# Nanobody mutations against the molybdopterin synthase sulfur carrier subunit

The target was the molybdopterin synthase sulfur carrier subunit from Chloroflexota.

Target sequence: MNTQSNESKPANNRLDNYDSVTIELFGTARLLAGKNKISITYDNPTHLWELLRKLADIEPKLVGIVISNDRNSLTKSFILNLNGDRFVTDMNEVVVSGDNVLIFSSQSGG

Starting nanobody, numbered sequentially along the chain: QVQLQESGGGSVQAGGSLKLSCAASGRIGKLRVIGWFRQAPGQDREFVATINWRGSTHYADSVKGRFTISRDNAKNTGYLQMNSLKPEDTAVYYCAAVFDDPDDPSGYTFYWGQGTQVTVSS

A model of the two together, with the target as the first chain:
């Protein structure tokens, strides 16, 4: 047994539970970052704009190209899809642990 | 190679209706989500509507109650029924789709269509 509660453990096992979100990069964003996936952990619930700020800290090369200069949104050349299920434009949406945030180019024809 | 082909655009008077189609062809995995976006001259591309494989839908506030997105999974085709059209709806409409792709490290692929013009005159 062990982990959802605040018991001590062997270590207790200590893997603390954190919220985490996977950002999946496609096309130009993948090439620029040199990675296809980035996992971001949180202490508490977060919004998409907060997620984008954390991504900018991890991958500053994306700022000005994928992430807006104010770090609160994607640039107009990129769009966001949540969980392969819906396209999202409101950066105030809350993400939850286990979410996949997909970032695609918004350019026509590919 | 997957292609998305939009159709159904055209010119209509304000208050009229059009139905757009987006047909996927080529080597495709399961069609996860379909979205419609639009772009007016001099404007950025704007989200319109999306539908996932289970039929769950979301709409931009500007089109709620007037537009209905639907899909026919057997034909790998999405539809956008546009009613009560306004001149402000004038734009090139693009479909976008996410497919399962076990060969991609993410498990997904993404495609845009080529666009279809919708013109609404007052």
């Amino acid at each position: 047994m062990n982990t959802q509660s605040n018991e001590s453990k062997p270590a207790n096992n200590r893997l603390d539970n954190y919220d985490s979100v996977t950002i999946e990069l496609f096309g130009t964003a993948r090439l620029l970052a040199g990675k296809n996936k980035i996992s971001i952990t949180y202490d508490n619930p977060t919004h998409l704009w907060e997620l984008l700020r954390k991504l900018a800290d991890i991958e500053p090369k994306l700022v000005g190209i994928v992430i807006s200069n104010d770090r609160n949104s994607l640039t107009k050349s990129f769009i966001l899809n949540l969980n392969g299920d819906r396209f999202v434009t409101d950066m105030n949406e809350v993400v939850v642990s286990g979410d996949n945030v997909l970032i695609f180019s918004s350019q026509s024809g590919g | 190679q997957v292609q998305l082909q939009e159709s159904g655009g055209g010119s209509v008077q304000a208050g009229g209706s059009l139905k757009l189609s987006c047909a996927a062809s080529g080597r495709i995995g399961k069609l996860r989500v379909i979205g419609w976006f639009r772009q007016a001259p001099g404007q950025d591309r704007e989200f319109v509507a999306t539908i996932n494989w289970r039929g769950s839908t979301h709409y931009a506030d500007s089109v709620k109650g007037r537009f209905t997105i639907s899909r026919d999974n057997a034909k790998n085709t999405g539809y956008l029924q546009m009613n009560s059209l306004k001149p402000e709806d004038t734009a090139v409409y693009y479909c976008a789709a996410v497919f399962d792709d076990p060969d991609d490290p993410s498990g997904y692929t993404f495609y845009w269509g080529q666009g279809t013009q919708v013109t609404v005159s007052s």

All structures and effects described here were predicted by computation, and none was measured experimentally.

## Step 1: I34→R/G35→N

After I34→R/G35→N, the binder was predicted to bind far more loosely, and the starting design remained the incumbent. Both CDR1 residues had only grazed target F87, and the variant could not be placed reliably on the target. The larger polar side chains may have crowded this region, but their effects could not be separated.

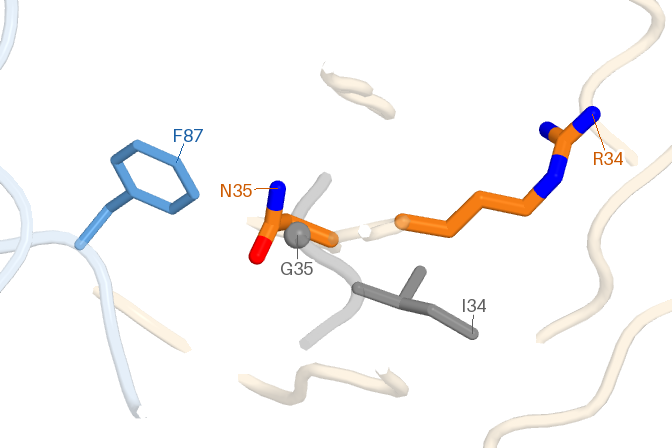
I34→R/G35→N near target F87, with old side chains in gray, new ones in orange and target residues in blue. Dashes in these pictures mark polar contacts in a single prediction; the description keeps to bonds found in a majority of the models.

## Step 2: V98→P/S106→D

The predicted effect of V98→P/S106→D in CDR3 was to reduce binding sharply, and the pair was discarded. Binder V98 had rested against target F87 and F104, whereas proline met G84 instead. Binder D106 gave up serine's contact with target F26 and only brushed E24 and K37. The salt bridge from binder D44 to target K76 also disappeared. Either mutation could have caused the decline.

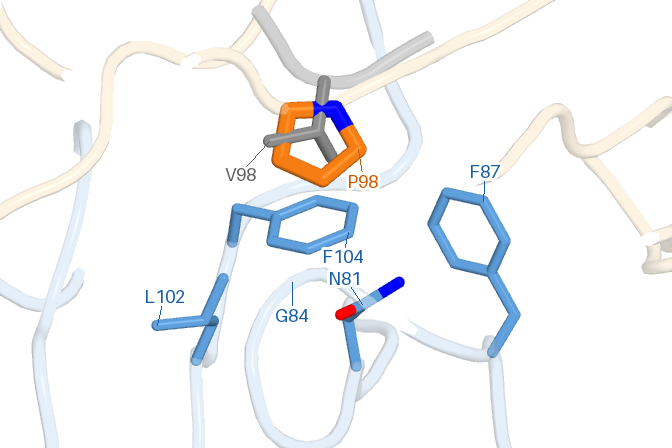
V98→P with target N81, G84, F87, L102 and F104.

## Step 3: V33→T

The V33→T mutation boosted predicted affinity, and the variant became the incumbent. In CDR1, valine had lain against target G84, D85 and F87. Threonine kept the D85 and F87 contacts, reached R86, and formed hydrogen bonds to N81 and the backbone of G84 and D85. Its hydroxyl probably satisfied polar groups that valine could only cover.

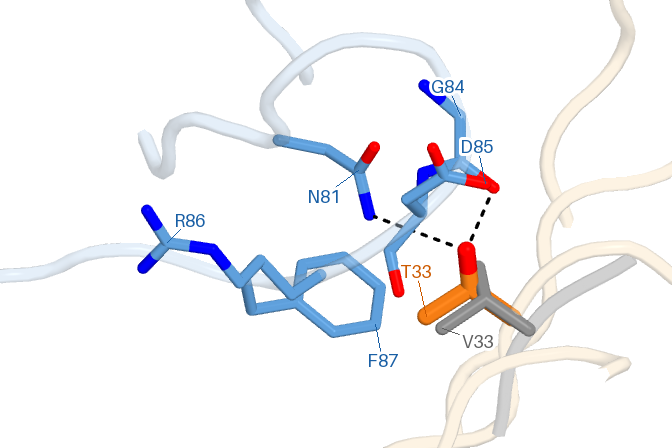
V33→T with target N81, G84, D85, R86 and F87.

## Step 4: F110→E

In the model, the F110→E variant looked like a worse binder than the incumbent and was dropped. The CDR3 phenylalanine had covered target I79, F87 and F104, while glutamate reached only F104. A charged carboxylate was probably a poor substitute for a ring on this hydrophobic patch.

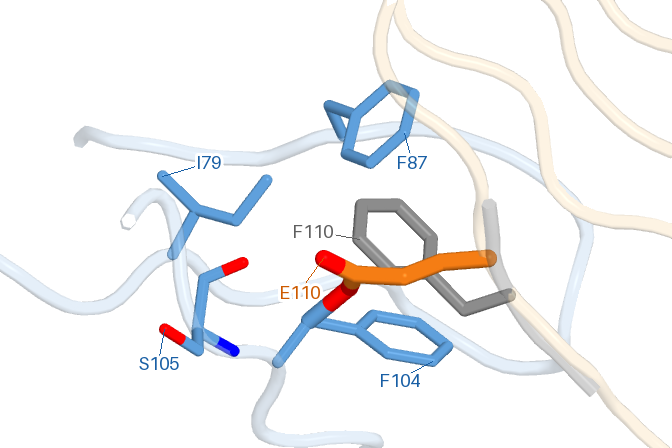
F110→E with target I79, F87, F104 and S105.

## Step 5: H58→L

After H58→L, the binder was expected to bind more loosely, so histidine stayed. This CDR2 residue had leaned on target R86, whereas leucine made only a glancing contact with F87. Binder T33 also lost R86, and binder T50 lost F87. A flat ring may suit the arginine better than a branched aliphatic side chain does.

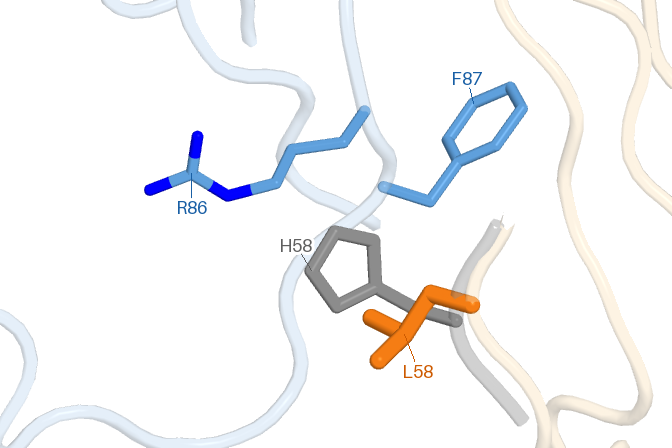
H58→L with target R86 and F87.

## Step 6: R32→Q

What R32→Q did, according to the prediction, was reduce binding, and it was not kept. The CDR1 arginine had formed a salt bridge with target D85, while glutamine merely skimmed G84. The shorter, neutral side chain presumably lacked the reach and charge to engage this acidic loop region.

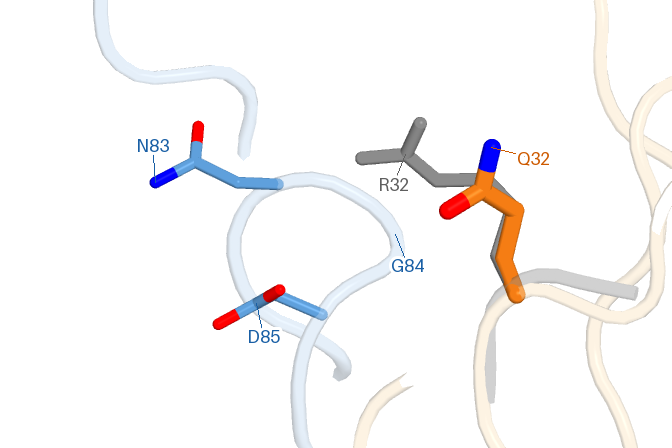
R32→Q with target N83, G84 and D85.

## Step 7: G35→A

The G35→A mutation compromised computed affinity and was rejected. Alanine made firmer contact with target F87 than glycine had, but binder T33, F47 and T50 lost their contacts with target R86, T89 and F87, respectively. Even a methyl group seemed to take up room that F87 needed to settle against the binder.

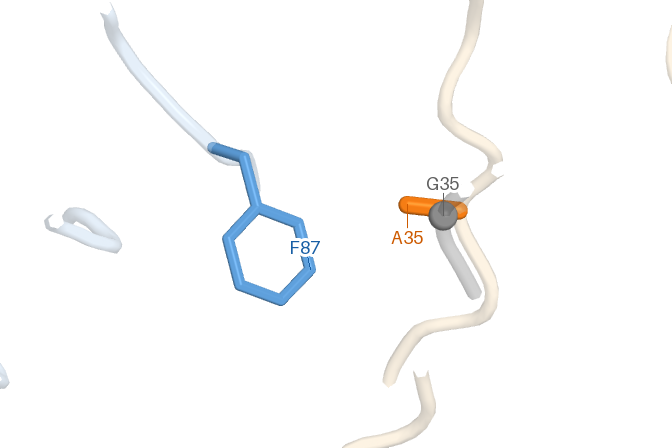
G35→A with target F87.

## Step 8: S106→W

The S106→W variant was modelled as a worse binder than the incumbent and was set aside. Serine had sat against target E24 and F26, whereas tryptophan met N12 near the target's N terminus. Binder R32, W53 and D100 also picked up contacts with target E7 or K9. These gains apparently did not offset the separation of binder F47 from target F87 and T89, and of binder T50 from target R86.

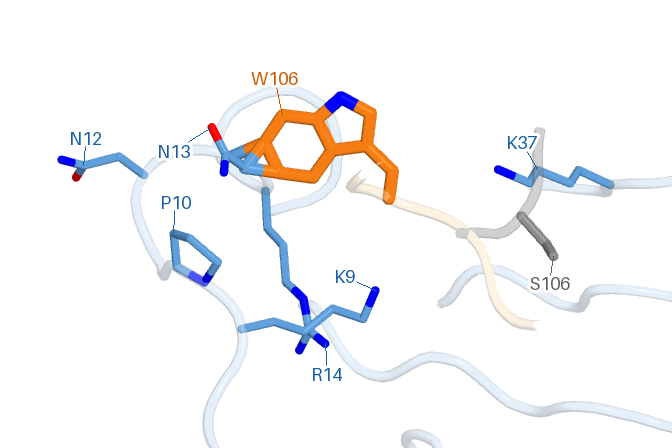
S106→W, with the old binder laid onto the new pose, beside target K9, P10, N12, N13, R14 and K37.

## Step 9: F110→Y

After F110→Y, predicted binding was about as before, and the incumbent was retained. Tyrosine kept target F104, traded I79 and F87 for F26, and added a hydrogen bond to the backbone of S105. Compared with the glutamate result, this suggested that an aromatic ring mattered more than its exact partners.

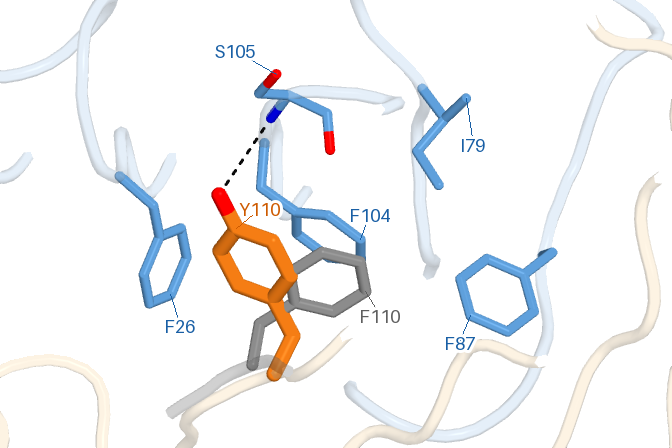
F110→Y with target F26, I79, F87, F104 and S105.

## Step 10: V98→P

The computed effect of V98→P alone was to reduce binding severely, so valine stayed. Valine had contacted target F87 and F104, but the proline variant gave no dependable binding arrangement. Proline lacks a backbone NH and restricts the chain, which may have distorted the base of CDR3. This mutation could have sufficed to explain step 2.

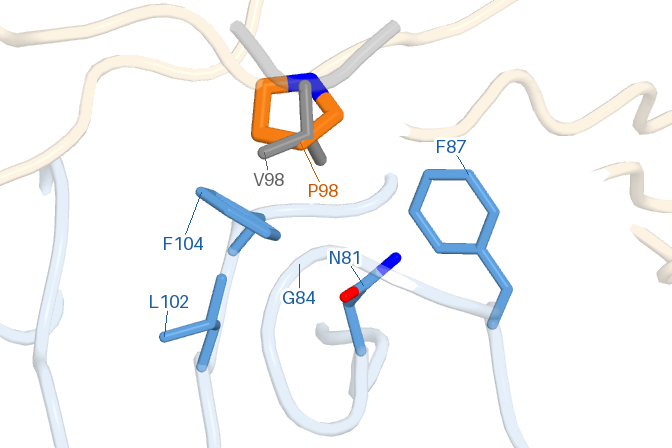
V98→P, with the variant laid onto the earlier design's pose, beside target N81, G84, F87, L102 and F104.

## Step 11: G35→T

The G35→T mutation greatly compromised predicted affinity and was discarded. Glycine had lain just within reach of target F87, and with threonine the model could not settle on a complex. A larger penalty than alanine's was consistent with a space too tight for a side chain.

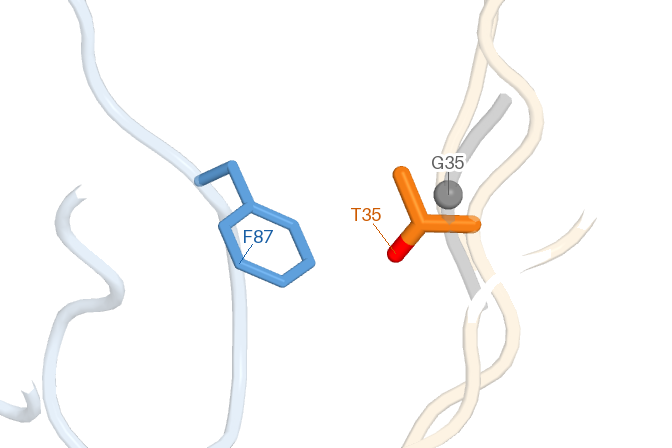
G35→T with target F87.

## Step 12: H58→F

The H58→F variant looked, by prediction, like neither a better nor a worse binder than the incumbent, which was kept. Phenylalanine preserved the contact with target R86 that leucine had lost. The shape of the ring therefore seemed more important than histidine's polar nitrogens.

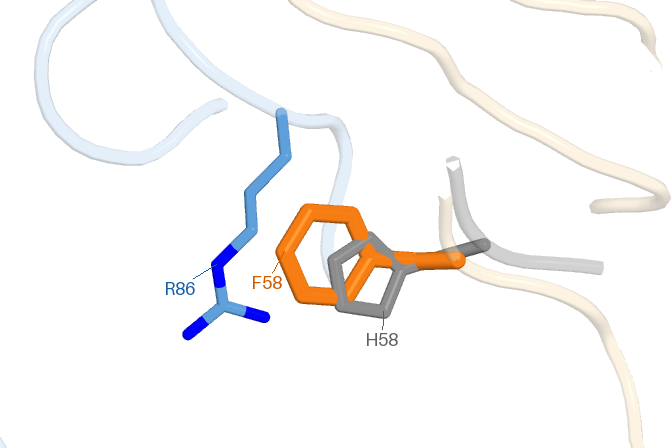
H58→F with target R86.

## Step 13: N52→I

After N52→I, the binder was predicted to bind far more loosely, and asparagine stayed. Isoleucine kept this CDR2 position's contact with target D85 and added R86. However, binder T33 lost its hydrogen bond to the target G84 backbone and its contact with R86. A branched hydrocarbon beside these charged residues may have disturbed the neighboring polar network.

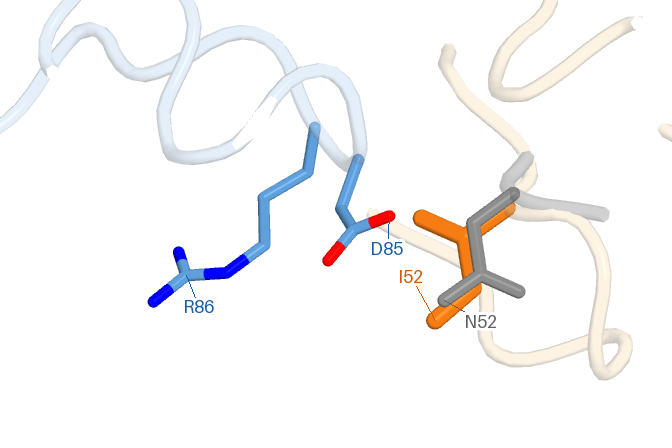
N52→I with target D85 and R86.

## Step 14: I51→F/V98→P

In the model, I51→F/V98→P reduced binding, and the pair was dropped. Binder position 51 in CDR2 only grazed target D85 with either side chain, while P98 kept target F87 but exchanged F104 for G84. Binder Q39 and W53 gained hydrogen bonds to target Q107 and D85, but binder T33 lost its bond to G84, and both T33 and F47 left target F87. The contacts did not explain why the penalty was milder than for proline alone.

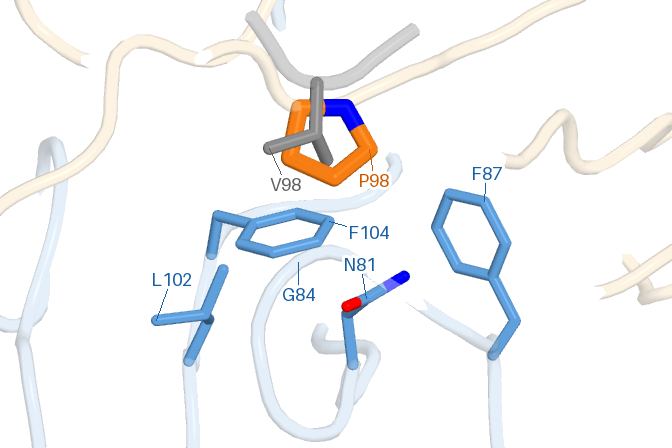
V98→P with target N81, G84, F87, L102 and F104.

## Step 15: Y108→V

The Y108→V mutation spared predicted affinity but did not displace the incumbent. The CDR3 tyrosine had spanned target E24, F26, G84 and L102, and valine retained only F26. Binder S106 gained a hydrogen bond to target E24, which may have compensated. Alternatively, tyrosine's broad footprint may have contributed little.

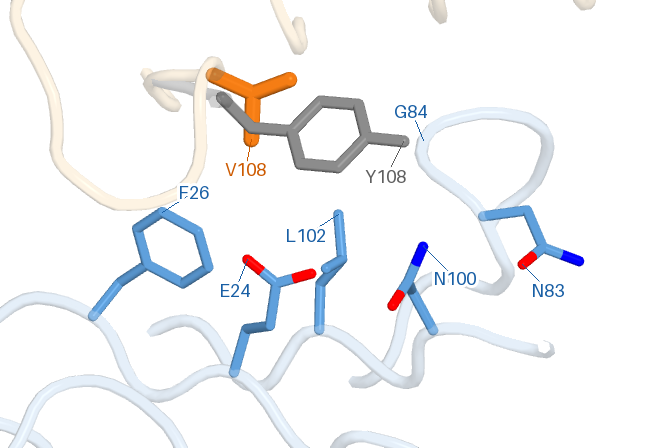
Y108→V with target E24, F26, N83, G84, N100 and L102.

## Step 16: F99→L

The F99→L variant was predicted to be a better binder than the incumbent and replaced it, carrying T33 forward. Neither side chain at this CDR3 position touched the target consistently, although neighboring binder V98 gained a contact with target N81. The benefit was probably indirect, perhaps through the shape of the loop.

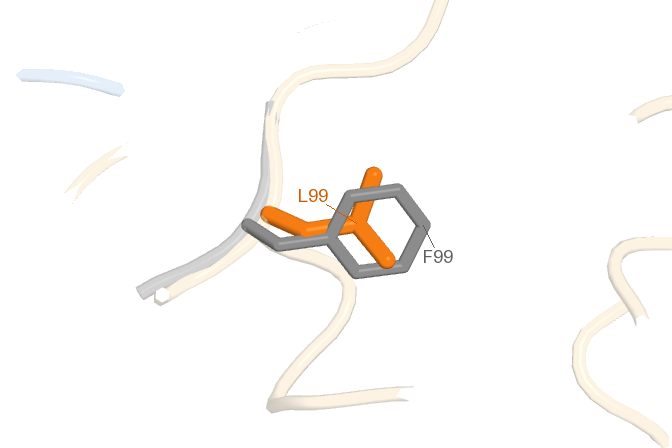
F99→L, with no target residue close enough to be drawn.

## Step 17: H58→I/P105→H

After H58→I/P105→H, the binder was expected to bind more loosely, and neither mutation was kept. Isoleucine still met target R86, but histidine in CDR3 lost proline's contact with target N36. Hydrogen bonds from binder T33 to target N81 and from binder T50 to the target F87 backbone also vanished. The result fitted a preference for a ring at position 58, although that mutation was not isolated.

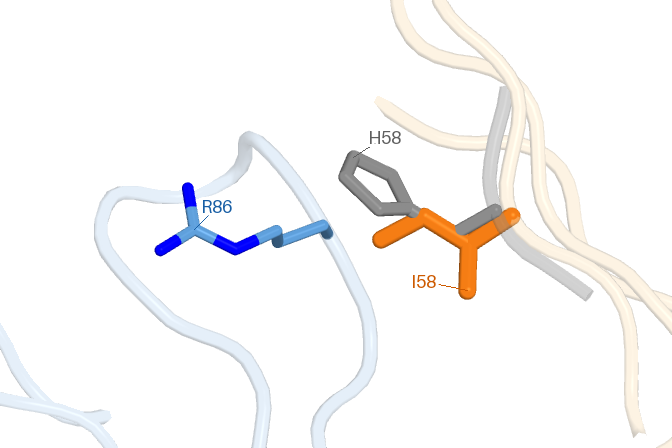
H58→I with target R86.

## Step 18: F110→A

What F110→A did in the model was reduce binding drastically, so phenylalanine stayed. Alanine touched target F104 but not I79 or F87, and the binder shifted on the target. Binder S106 and Y108 found new hydrogen bonds, while binder T33 lost its bond to target N81 and binder D104 its salt bridge with target R30. The ring appeared to anchor the binder's orientation.

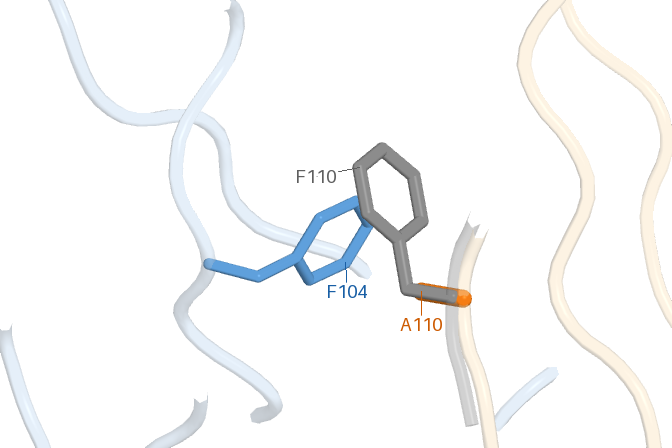
F110→A, with the old binder laid onto the new pose, beside target F104.

## Step 19: T33→S/T109→P

The T33→S/T109→P mutations boosted predicted affinity, and the variant became the incumbent, with L99 retained. Serine kept the hydrogen bonds to target N81 and the G84 backbone, but gave up the D85 backbone bond and the R86 and F87 contacts. Binder position 109 in CDR3 made no lasting target contact before or after.

Binder R32 gained a hydrogen bond to the target N83 backbone, and binder Y108 gained one to target N100, while binder D104 and P105 released target R30 and N36. Proline may have stiffened CDR3, or serine may have fitted more easily, but neither was tried alone.

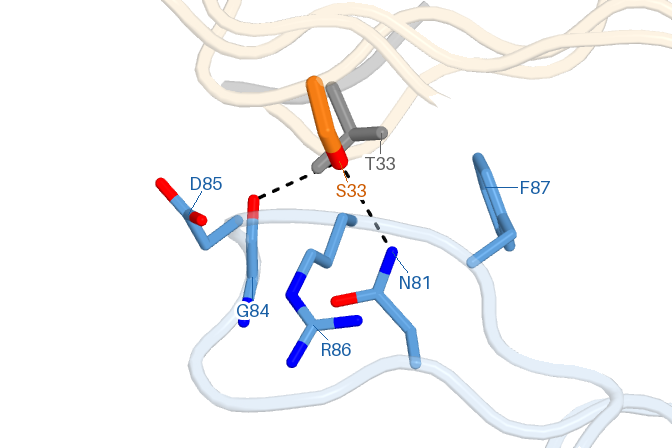
T33→S with target N81, G84, D85, R86 and F87.

## The resulting design

The best design overall carried V33→S/F99→L/T109→P. It had a confidently modelled interface and was predicted to bind far better than the starting nanobody.

Final sequence: QVQLQESGGGSVQAGGSLKLSCAASGRIGKLRSIGWFRQAPGQDREFVATINWRGSTHYADSVKGRFTISRDNAKNTGYLQMNSLKPEDTAVYYCAAVLDDPDDPSGYPFYWGQGTQVTVSS

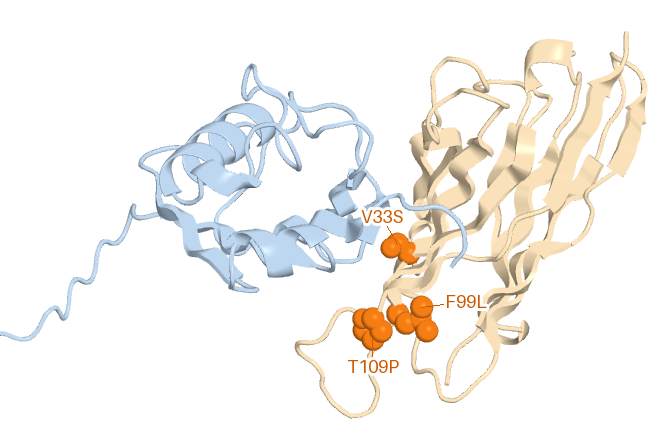
The whole final complex, with the target in pale blue, the binder in pale orange and the side chains that differ from the start as orange spheres.

## What the predictions favored for this target

The predictions favored hydrophobic cover over the target's strand residues I79, F87 and F104. Binder V98 and an aromatic ring at 110, either phenylalanine or tyrosine, supplied it, with glycine at 35 apparently leaving room for F87. Binder F37, F47, A96 and W112 also lined this patch but were never varied.

Along target N81 to R86, the predictions favored mainly polar partners: a small hydroxyl side chain at binder position 33, asparagine at 52, and a histidine or phenylalanine ring at 58. Arginine was preferred to glutamine at 32, although in the final design it bonded to the target N83 backbone instead of forming the D85 salt bridge. Away from direct contact, leucine at 99 was favored, as was proline at 109 when paired with S33. Position 108 tolerated valine.

The mutations to avoid, on these predictions, were added bulk at binder position 35, proline at 98, glutamate or alanine at 110, isoleucine at 52, leucine at 58 and tryptophan at 106. New contacts generally did not help when they came at the expense of those around target G84 to F87.